The target is a cupin from Sphingobacteriaceae.

Target sequence: MIIKEVLAQLAESQTGPIIKVLERGDQFKVIVLAFKKEMVLRAHQTPLKTKLVVIEGKVSYKEAGRLVVLDQFDDLEIPKKVLHSVEAIADSICLLIQSQEADKS

Starting binder sequence: GEEEEEEEAIDQAAQELESELIESDDDEDEEFVNVAIDVLQELKDLAKERGMTVREFLMLVRRFFRELREMFRRRRQ

Computed backbone of the complex, before any changes:
Amino acid sequence: MIIKEVLAQLAESQTGPIIKVLERGDQFKVIVLAFKKEMVLRAHQTPLKTKLVVIEGKVSYKEAGRLVVLDQFDDLEIPKKVLHSVEAIADSICLLIQSQEADKS
Amino acid sequence: GEEEEEEEAIDQAAQELESELIESDDDEDEEFVNVAIDVLQELKDLAKERGMTVREFLMLVRRFFRELREMFRRRRQ
Repeated sequence: MIIKEVLAQLAESQTGPIIKVLERGDQFKVIVLAFKKEMVLRAHQTPLKTKLVVIEGKVSYKEAGRLVVLDQFDDLEIPKKVLHSVEAIADSICLLIQSQEADKS
Repeated sequence: GEEEEEEEAIDQAAQELESELIESDDDEDEEFVNVAIDVLQELKDLAKERGMTVREFLMLVRRFFRELREMFRRRRQ
């Protein structure tokens, strides 16, 4: 079970959230992102279309000019090539659905 | 007990959803079905570990399937 492995790694992590590919297909991949409270996925960007779904906990999504708080069951589309970060307000588990195609690459 | 009954309800709901996904294979993208089944199993195990109700489990799964399906539908031409 990938989520169980991620949570086991998270329990030992001192430095940051755990990221692991749960499923990789030809068209999309699904990524598990897990946090202890107050952990931050530091600012980054991707050329790939990405949807974030909160399956447990609560996170704060931040980009220039926009901050969105996401609770369990909330989702958000992450715009391509926009710097953003995610901070856990509580212990959290998210799934990312990410396109394997980079538009116009 | 009550927790065991809820876990059984979650198992039953997951089995029904998996059967529906398999039966819809001709109507849906094969990759969507395969990804959905794998994620369904992961969410089922998490729901049981967390003591979720079957209602909470179904809300997670249906939300995820909707978002996943929308990603695949953009590729319909």

All structures described here were computed, and each effect on binding comes from a calculation, not an experiment.

## Variant 1

The first swaps in the binder were Glu42Arg, Arg63Met and Glu67Ile. On helix 2, Glu42 had hydrogen-bonded to the backbone of target Ile2 and Ile3. On helix 3, Arg63 and Glu67 had formed salt bridges with target Asp75 and Lys51, respectively.

Predicted affinity fell sharply, and no reliable pose emerged. Arginine cannot accept hydrogen bonds from backbone amides as glutamate can, but both salt bridges were given up too, so the cause remained open.

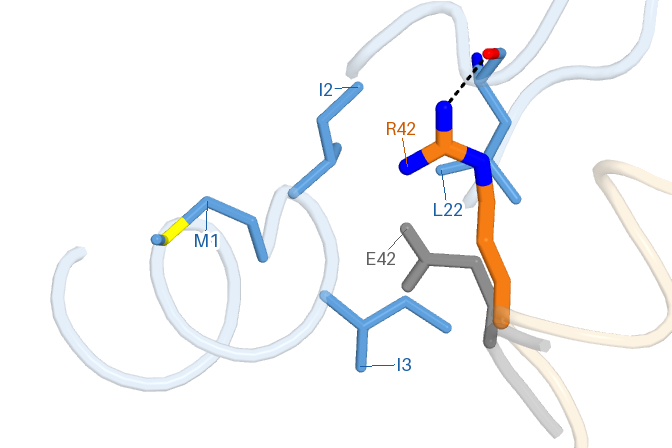
Glu42Arg near target Met1, Ile2, Ile3 and Leu22, with the old side chain gray, the new one orange and target residues blue. These views use one predicted model apiece and draw its polar contacts as dashes; the text goes by what most predictions agree on, which may be fewer bonds.

## Variant 2

Arg63Tyr, Glu70Tyr and Phe72Gly all lay on helix 3. Arg63 had paired with target Asp75, Glu70 with target Lys51, and Phe72 had rested against target Gln27 and Phe28.

This was a much poorer predicted binder. Tyr63 hydrogen-bonded to Asp75 and the nearby backbone, but Tyr70 and Gly72 only grazed the target. The new bonds apparently could not make up for the lost charge pairs and aromatic packing.

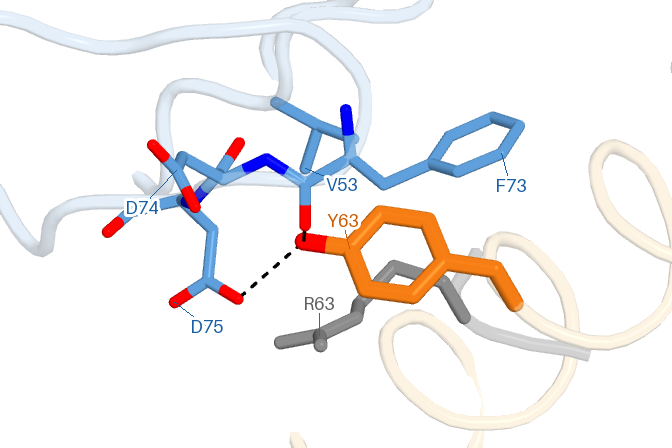
Arg63Tyr with target Val53, Phe73, Asp74 and Asp75.

## Variant 3

Next came Val54Leu, Glu70Arg and Met71Arg. Val54 had no lasting target contact, Glu70 had paired with target Lys51, and Met71 had lain among target Phe28, Lys49, Lys51, Ile97 and Ser99.

The swaps were expected to hurt badly. Arg71 gained a salt bridge to target Glu77 but left Phe28, while Arg70 put positive charge beside Lys51. Added cations probably suited this lysine-bearing patch poorly.

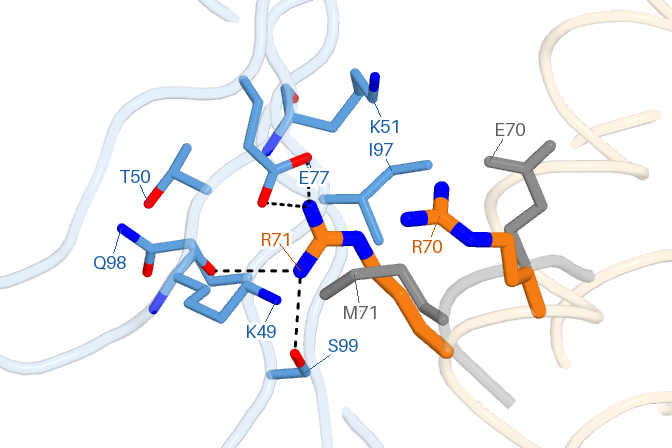
Met71Arg and Glu70Arg near target Lys49, Lys51, Glu77, Ile97 and Ser99.

## Variant 4

This variant combined Asp38Gly, Val39Thr, Asp45Glu and Leu68Phe. Asp38 had sat against the like-charged target Glu23, while Val39, Asp45 and Leu68 had touched target Val30, Met1 and Ile97, respectively.

It was predicted to stabilize the complex and became the working design, with all four swaps carried forward. Gly38 removed the acid beside Glu23, the longer Glu45 reached target Lys4 for a salt bridge, and Phe68 covered target Phe28 as well as Ile97. Thr39 made only faint contact. Less repulsion, a new charge pair and broader packing could each have contributed.

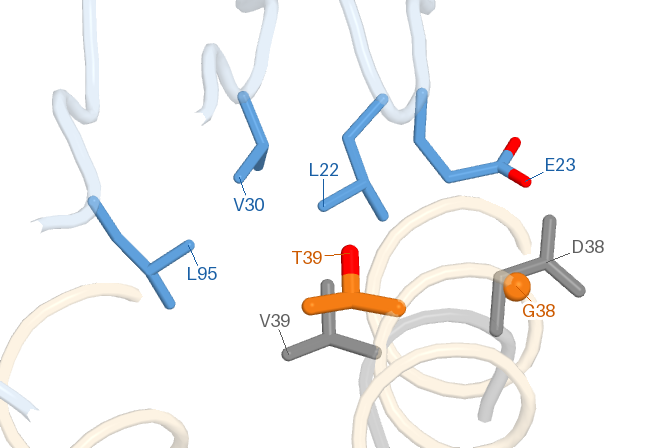
Val39Thr and Asp38Gly beside target Leu22, Glu23, Val30 and Leu95.

## Variant 5

Val35Tyr, Arg50Phe and Met59Val followed. Val35 had skimmed the target around Glu23, Arg50 had formed a salt bridge with target Glu56, and Met59 had leaned on target Phe73.

Predicted binding was severely impaired. The binder adopted a different pose, with Tyr35 on target Ile55 and Phe50 near target Lys49, Lys51 and Ile97. Losing the Glu56 pairing may have helped dislodge it.

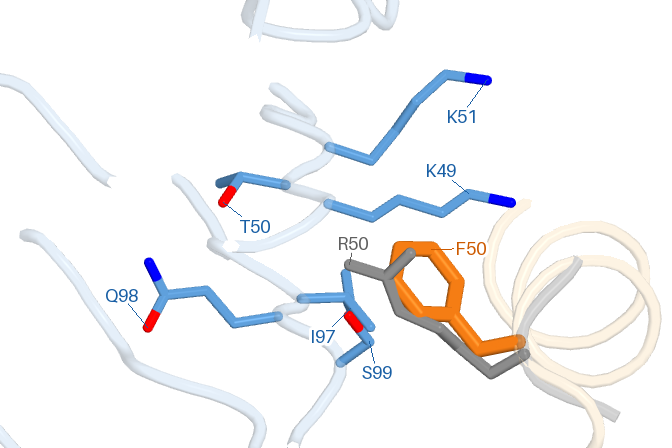
Arg50Phe near target Lys49, Lys51 and Ile97, with the old binder superimposed on the new pose.

## Variant 6

Here the swaps were Glu42Asp, Leu46Arg and Phe64Met. Glu42 had bonded to the backbone of target Ile2 and Ile3, Leu46 had touched target Ile3 and Ile93, and Phe64 had covered target Val30, Leu95 and Ile97.

The set was predicted to destabilize the complex greatly, and its placement was uncertain. Aspartate may have been too short to reach the backbone, and arginine brought charge to a greasy patch.

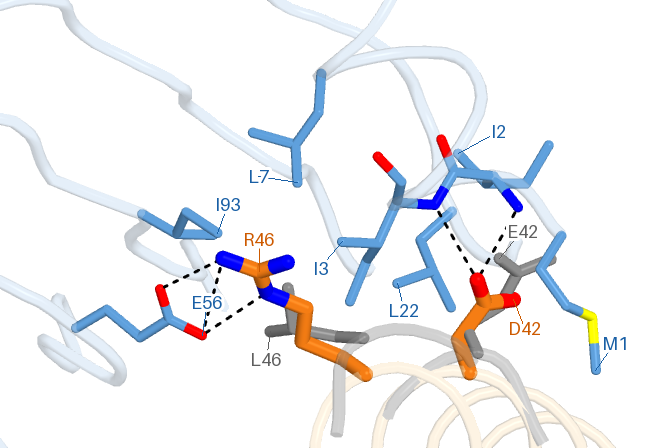
Glu42Asp and Leu46Arg near target Ile2, Ile3, Leu22 and Ile93.

## Variant 7

Glu67Ile, Phe68Glu and Arg74Asn altered the later turns of helix 3. Glu67 had lain against target Lys51, Val53 and Asp75, Phe68 against target Phe28 and Ile97, and Arg74 had paired with target Glu77.

Predicted affinity dropped steeply. Ile67 kept its neighbors and added Ile97, but Glu68 scarcely reached Phe28, and binder Met71 also lost that ring. Replacing an aromatic with an acid on a hydrophobic surface was a likely cost, alongside the lost salt bridges.

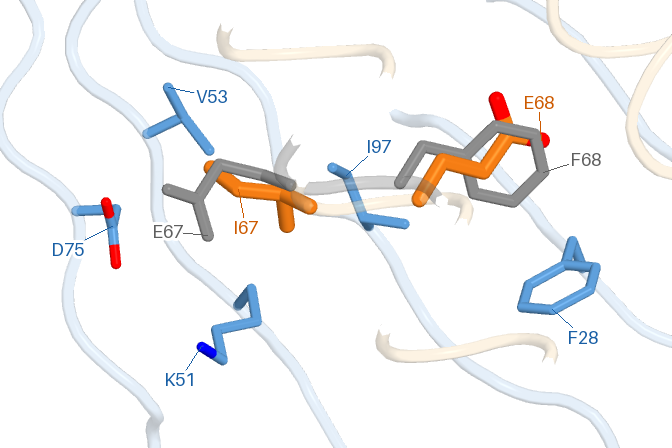
Glu67Ile and Phe68Glu with target Phe28, Lys51, Val53, Asp75 and Ile97.

## Variant 8

Helix 2 received Val35Asn, Thr39Phe and Leu46Tyr. Val35 and Thr39 had only brushed target Glu23 and Val30, while Leu46 had sat on target Ile3 and Ile93.

The result was a far poorer predicted binder with no dependable pose. Two large rings on this face may have crowded the target, though there were no reliable contacts to confirm it.

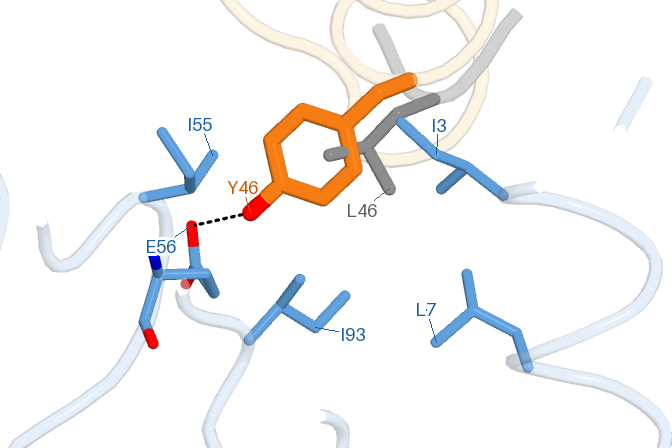
Leu46Tyr near target Ile3, Leu7, Ile55, Glu56 and Ile93.

## Variant 9

Leu46Tyr returned with Glu31Pro and Arg75Gln. Leu46 had touched target Ile3 and Ile93, Glu31 had hydrogen-bonded to the backbone of target Asp26, Gln27 and Phe28, and Arg75 to target Gln27.

These swaps were predicted to impair binding heavily. Tyr46 found room, adding target Leu7 and Ile55 and a hydrogen bond to Glu56. However, Pro31 and Gln75 gave up their predecessors' hydrogen bonds, and binder Arg63 lost its salt bridge. Those losses may have outweighed the extra packing.

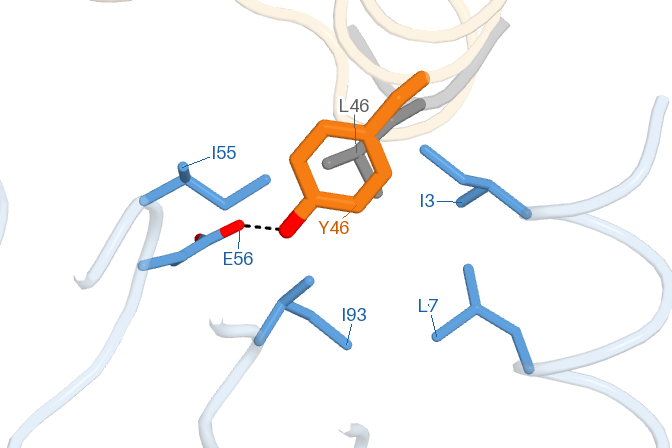
Leu46Tyr among target Ile3, Leu7, Ile55, Glu56 and Ile93.

## Variant 10

Leu46Trp, Phe64Arg and Met71Glu replaced three nonpolar residues. Leu46 had contacted target Ile3 and Ile93, Phe64 target Val30, Leu95 and Ile97, and Met71 a patch including target Phe28 and Ile97.

The combination was expected to hurt greatly, and the binder could not be placed with confidence. Burying charges against hydrophobic strands is costly, and tryptophan's bulk may have added to the problem.

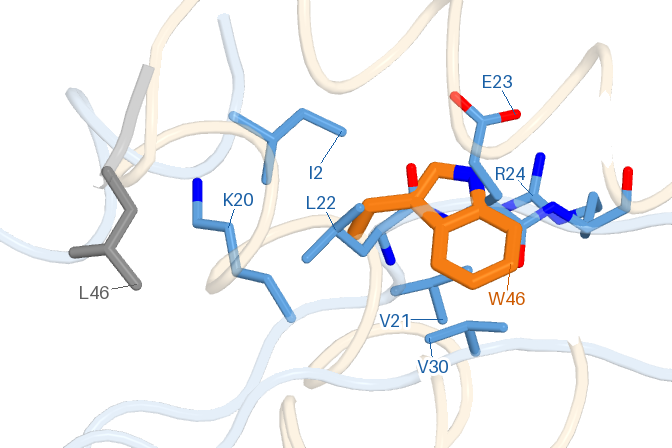
Leu46Trp near target Ile2, Leu22, Glu23 and Val30, with the variant superimposed on the earlier design's pose.

## Variant 11

The swaps were Gln41Arg, Glu49Gly, Glu70Asp and Met71Tyr. Gln41 and Glu70 had grazed target Met1 and Lys51, Glu49 had touched target Leu7, and Met71 had nestled among target Phe28, Lys49, Lys51 and Ile97.

Predicted affinity fell a long way, leaving no trustworthy pose. A rigid ring may not have fitted where flexible methionine did, and glycine could have weakened helix 2.

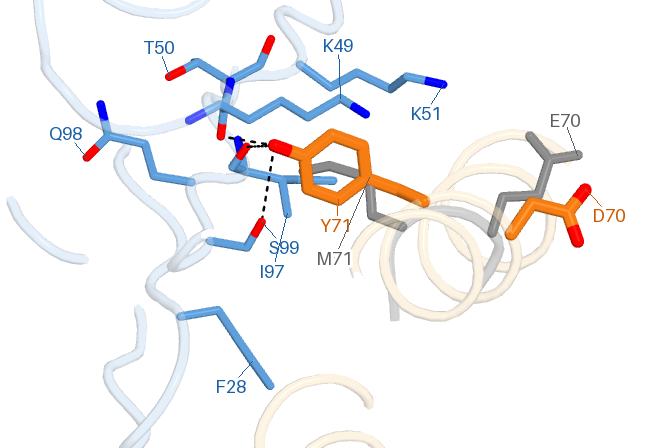
Met71Tyr and Glu70Asp near target Phe28, Lys49, Lys51 and Ile97.

## Variant 12

Glu31Lys, Val35Thr, Thr39Ser and Glu45Met ran along helix 2. Glu31 had bonded to the target backbone from Asp26 to Phe28, Val35 and Thr39 had lightly touched target Glu23 and Val30, and Glu45 had paired with target Lys4.

The complex was predicted to be much less stable, and its arrangement was unresolved. Removing polar anchors at both ends of the helix was a plausible cause.

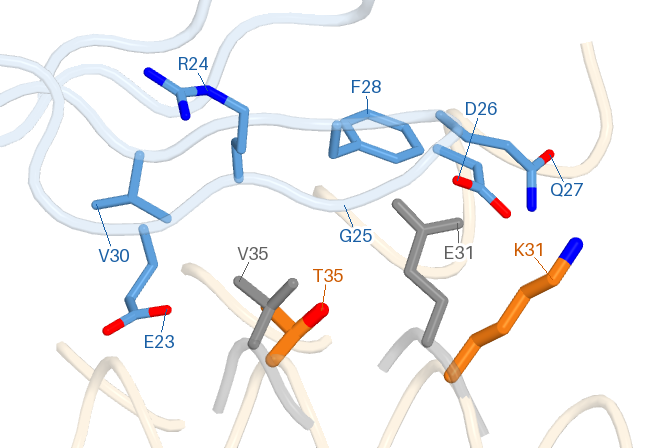
Glu31Lys and Val35Thr near target Glu23, Asp26, Gln27 and Phe28, with the variant overlaid on the earlier design's pose.

## Variant 13

This variant carried Val35Ile, Phe65Leu and Glu67Leu. Val35 had skimmed the target around Glu23, and Phe65 had no persistent target contact. Glu67 had lain on target Val53, pairing with Lys51 but also sitting near the like-charged Asp75.

It was a better predicted binder and became the working design, retaining all three swaps. Ile35 settled against target Glu23, Arg24 and Phe28. Leu67 kept the packing without the charge, and Leu65 stayed out of the interface. A closer fit at these sites may have outweighed the lost salt bridges, from position 67 to Lys51 and from binder Arg74 to target Glu77.

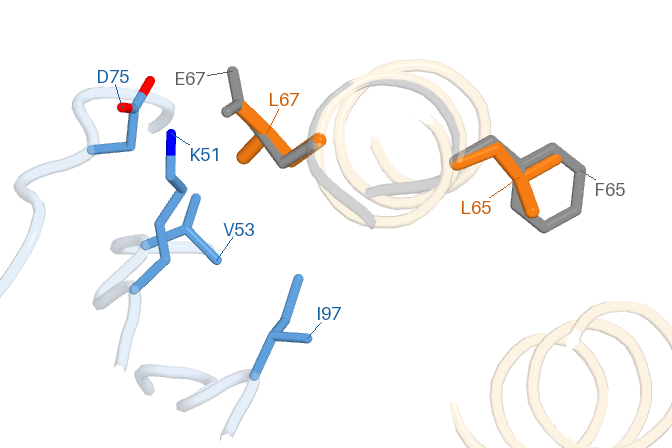
Glu67Leu and Phe65Leu with target Lys51, Val53, Asp75 and Ile97.

## Variant 14

Gln41Met, Glu42Val, Arg63Val and Phe68Ile were tried together. Gln41 had grazed target Met1, Glu42 had bonded to the backbone of target Ile2 and Ile3, Arg63 had held target Phe73 and Asp75, and Phe68 had covered target Phe28 and Ile97.

Predicted binding suffered greatly, and no convincing pose was found. Valine's side chain offers no hydrogen bonds or charge, so each helix probably lost an anchor.

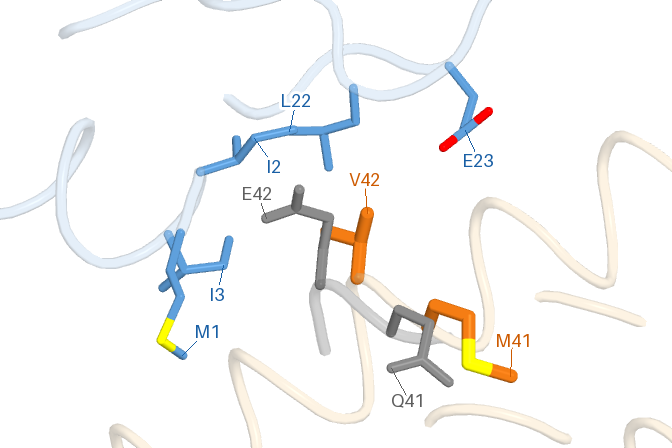
Glu42Val and Gln41Met near target Met1, Ile2, Ile3 and Leu22.

## Variant 15

Next were Glu42Tyr, Glu45Asn, Leu46Tyr and Phe64Ile. The first three original residues had engaged the target's N-terminal segment, from Met1 to Lys4, while Phe64 had spanned target Val30, Leu95 and Ile97.

This was a much weaker predicted binder. Tyr42 packed without the backbone hydrogen bonds, Asn45 lost contact, and Ile64 reached only target Val53. Tyr46 again bonded to target Glu56, which apparently could not offset the lost anchoring and central packing.

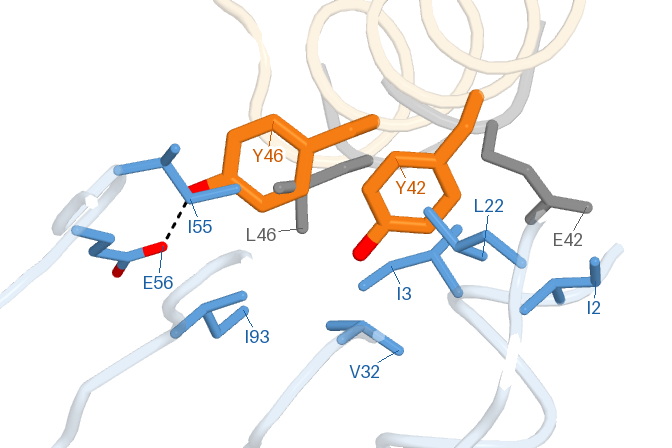
Glu42Tyr and Leu46Tyr with target Ile2, Ile3, Leu22, Glu56 and Ile93.

## Variant 16

Glu31Asn, Gln41Arg, Leu60Val and Leu67Asp came next. Glu31 had bonded to the target backbone around Gln27, and Gln41 had brushed target Met1. Leu60 had rested on target Ile55 and Phe73, and Leu67 on target Lys51, Val53 and Asp75.

Predicted affinity was essentially unchanged, and the working design was kept. Val60 and Asp67 retained their neighbors, although Asn31 lost the hydrogen bonds and Asp67 put an acid back near Asp75. A new salt bridge from binder Glu49 to target Lys4 may have compensated. Neither Glu31 nor a nonpolar residue at 67 appeared indispensable.

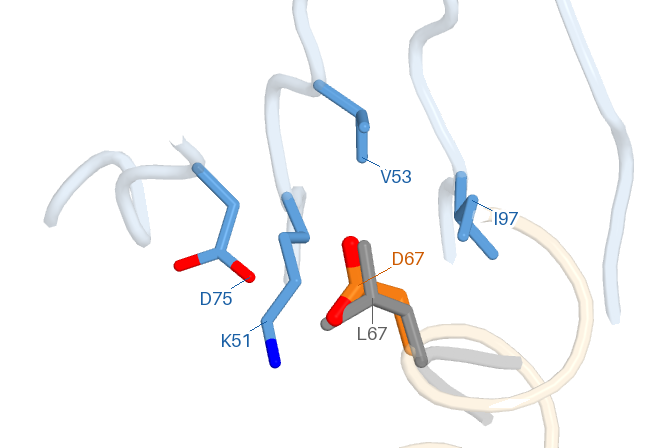
Leu67Asp beside target Lys51, Val53, Asp75 and Ile97.

## Variant 17

Glu31Leu, Glu45Arg and Leu67Pro were combined. Glu31 had bonded to the target backbone around Gln27, Glu45 had paired with target Lys4, and Leu67 had lain on target Lys51, Val53 and Asp75.

The swaps were predicted to destabilize the complex severely, with no clear pose. Proline could have distorted helix 3, and arginine would tend to repel Lys4.

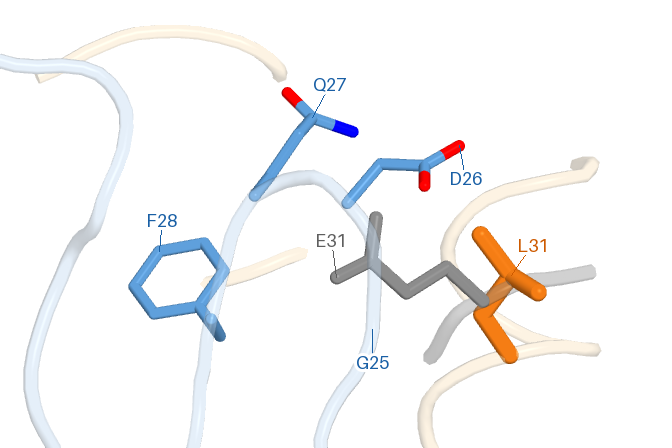
Glu31Leu near target Gly25, Asp26, Gln27 and Phe28, with the variant overlaid on the earlier design's pose.

## Variant 18

The swaps here were Glu31Gln, Glu45Asp, Phe68Trp and Phe72Leu. Glu31 had bonded to the target backbone around Gln27, Glu45 had paired with target Lys4, and both phenylalanines had touched target Phe28.

They were expected to hurt considerably. Gln31 kept some backbone bonding and touched Phe28, but Trp68, Leu72 and binder Met71 all lost that ring. Asp45 fell short of Lys4, and binder Arg63 lost its salt bridge. Unraveling of the cluster around Phe28 probably contributed.

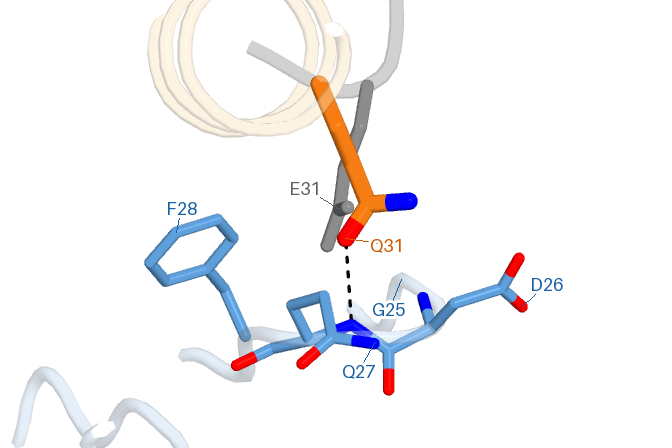
Glu31Gln with target Gly25, Asp26, Gln27 and Phe28.

## Variant 19

Ile35Tyr, Glu45Tyr and Leu67Phe each introduced a ring. Ile35 had touched target Glu23, Arg24 and Phe28, Glu45 target Met1 and Lys4, and Leu67 target Lys51, Val53 and Asp75.

Predicted affinity fell markedly. All three rings packed against the target, and Tyr35 bonded to the backbone of target Gly25. The Lys4 salt bridge disappeared and binder Phe64 left target Val30, but the contacts did not fully explain so large a decline.

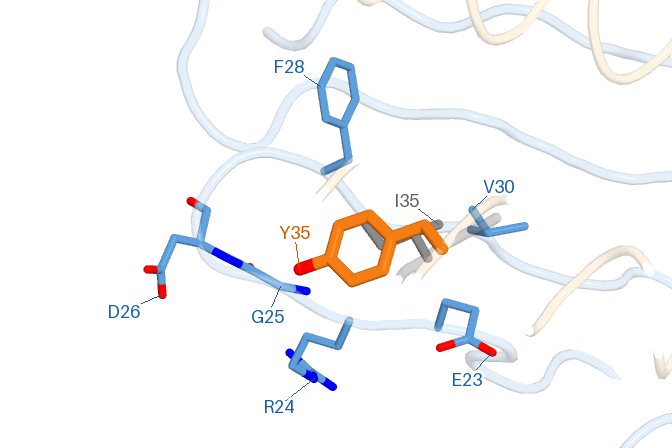
Ile35Tyr among target Glu23, Arg24, Gly25 and Phe28.

## The final design

Variant 13 was the best predicted binder overall, with a confidently modelled interface. It differed from the start by Val35Ile, Asp38Gly, Val39Thr, Asp45Glu, Phe65Leu, Glu67Leu and Leu68Phe.

Final binder sequence: GEEEEEEEAIDQAAQELESELIESDDDEDEEFVNIAIGTLQELKELAKERGMTVREFLMLVRRFLRLFREMFRRRRQ

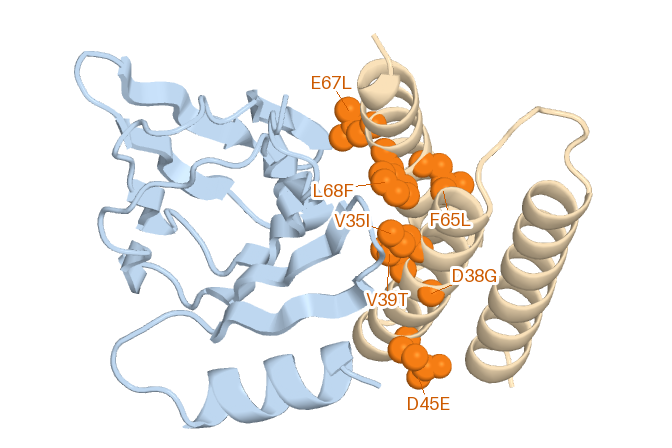
The whole final complex, with the target pale blue, the binder pale orange and the side chains that differ from the start as orange spheres.

## What this target wants

Because swaps always came in groups, the preference at any one position was an inference. The predictions favored two helices laying well-fitted hydrophobic side chains across the target's strands. Binder Leu46 met target Ile3 and Ile93, Met59 and Leu60 met Phe73, and Phe64 covered Val30, Leu95 and Ile97. Binder Ile35, Phe68, Met71 and Phe72 surrounded target Phe28, and Leu67 lay on Val53.

Around that core, the predictions favored polar side chains long enough to reach their partners. Binder Glu42 bonded to the backbone of target Ile2 and Ile3, and every variant replacing it fared far worse. Binder Glu45, Arg50 and Arg63 paired with target Lys4, Glu56 and Asp75, respectively. Binder Glu31 and Arg75 held the target loop at Gln27, although one variant tolerated asparagine at 31.

The predictions leaned against charges at binder positions 46, 64, 68 and 71, an acid facing target Glu23, added positive charge near target Lys4 or Lys51, and proline in the contact helices. Extra bulk was no dependable remedy: phenylalanine at 68 belonged to a favored design, but every variant introducing tyrosine or tryptophan was a much poorer predicted binder.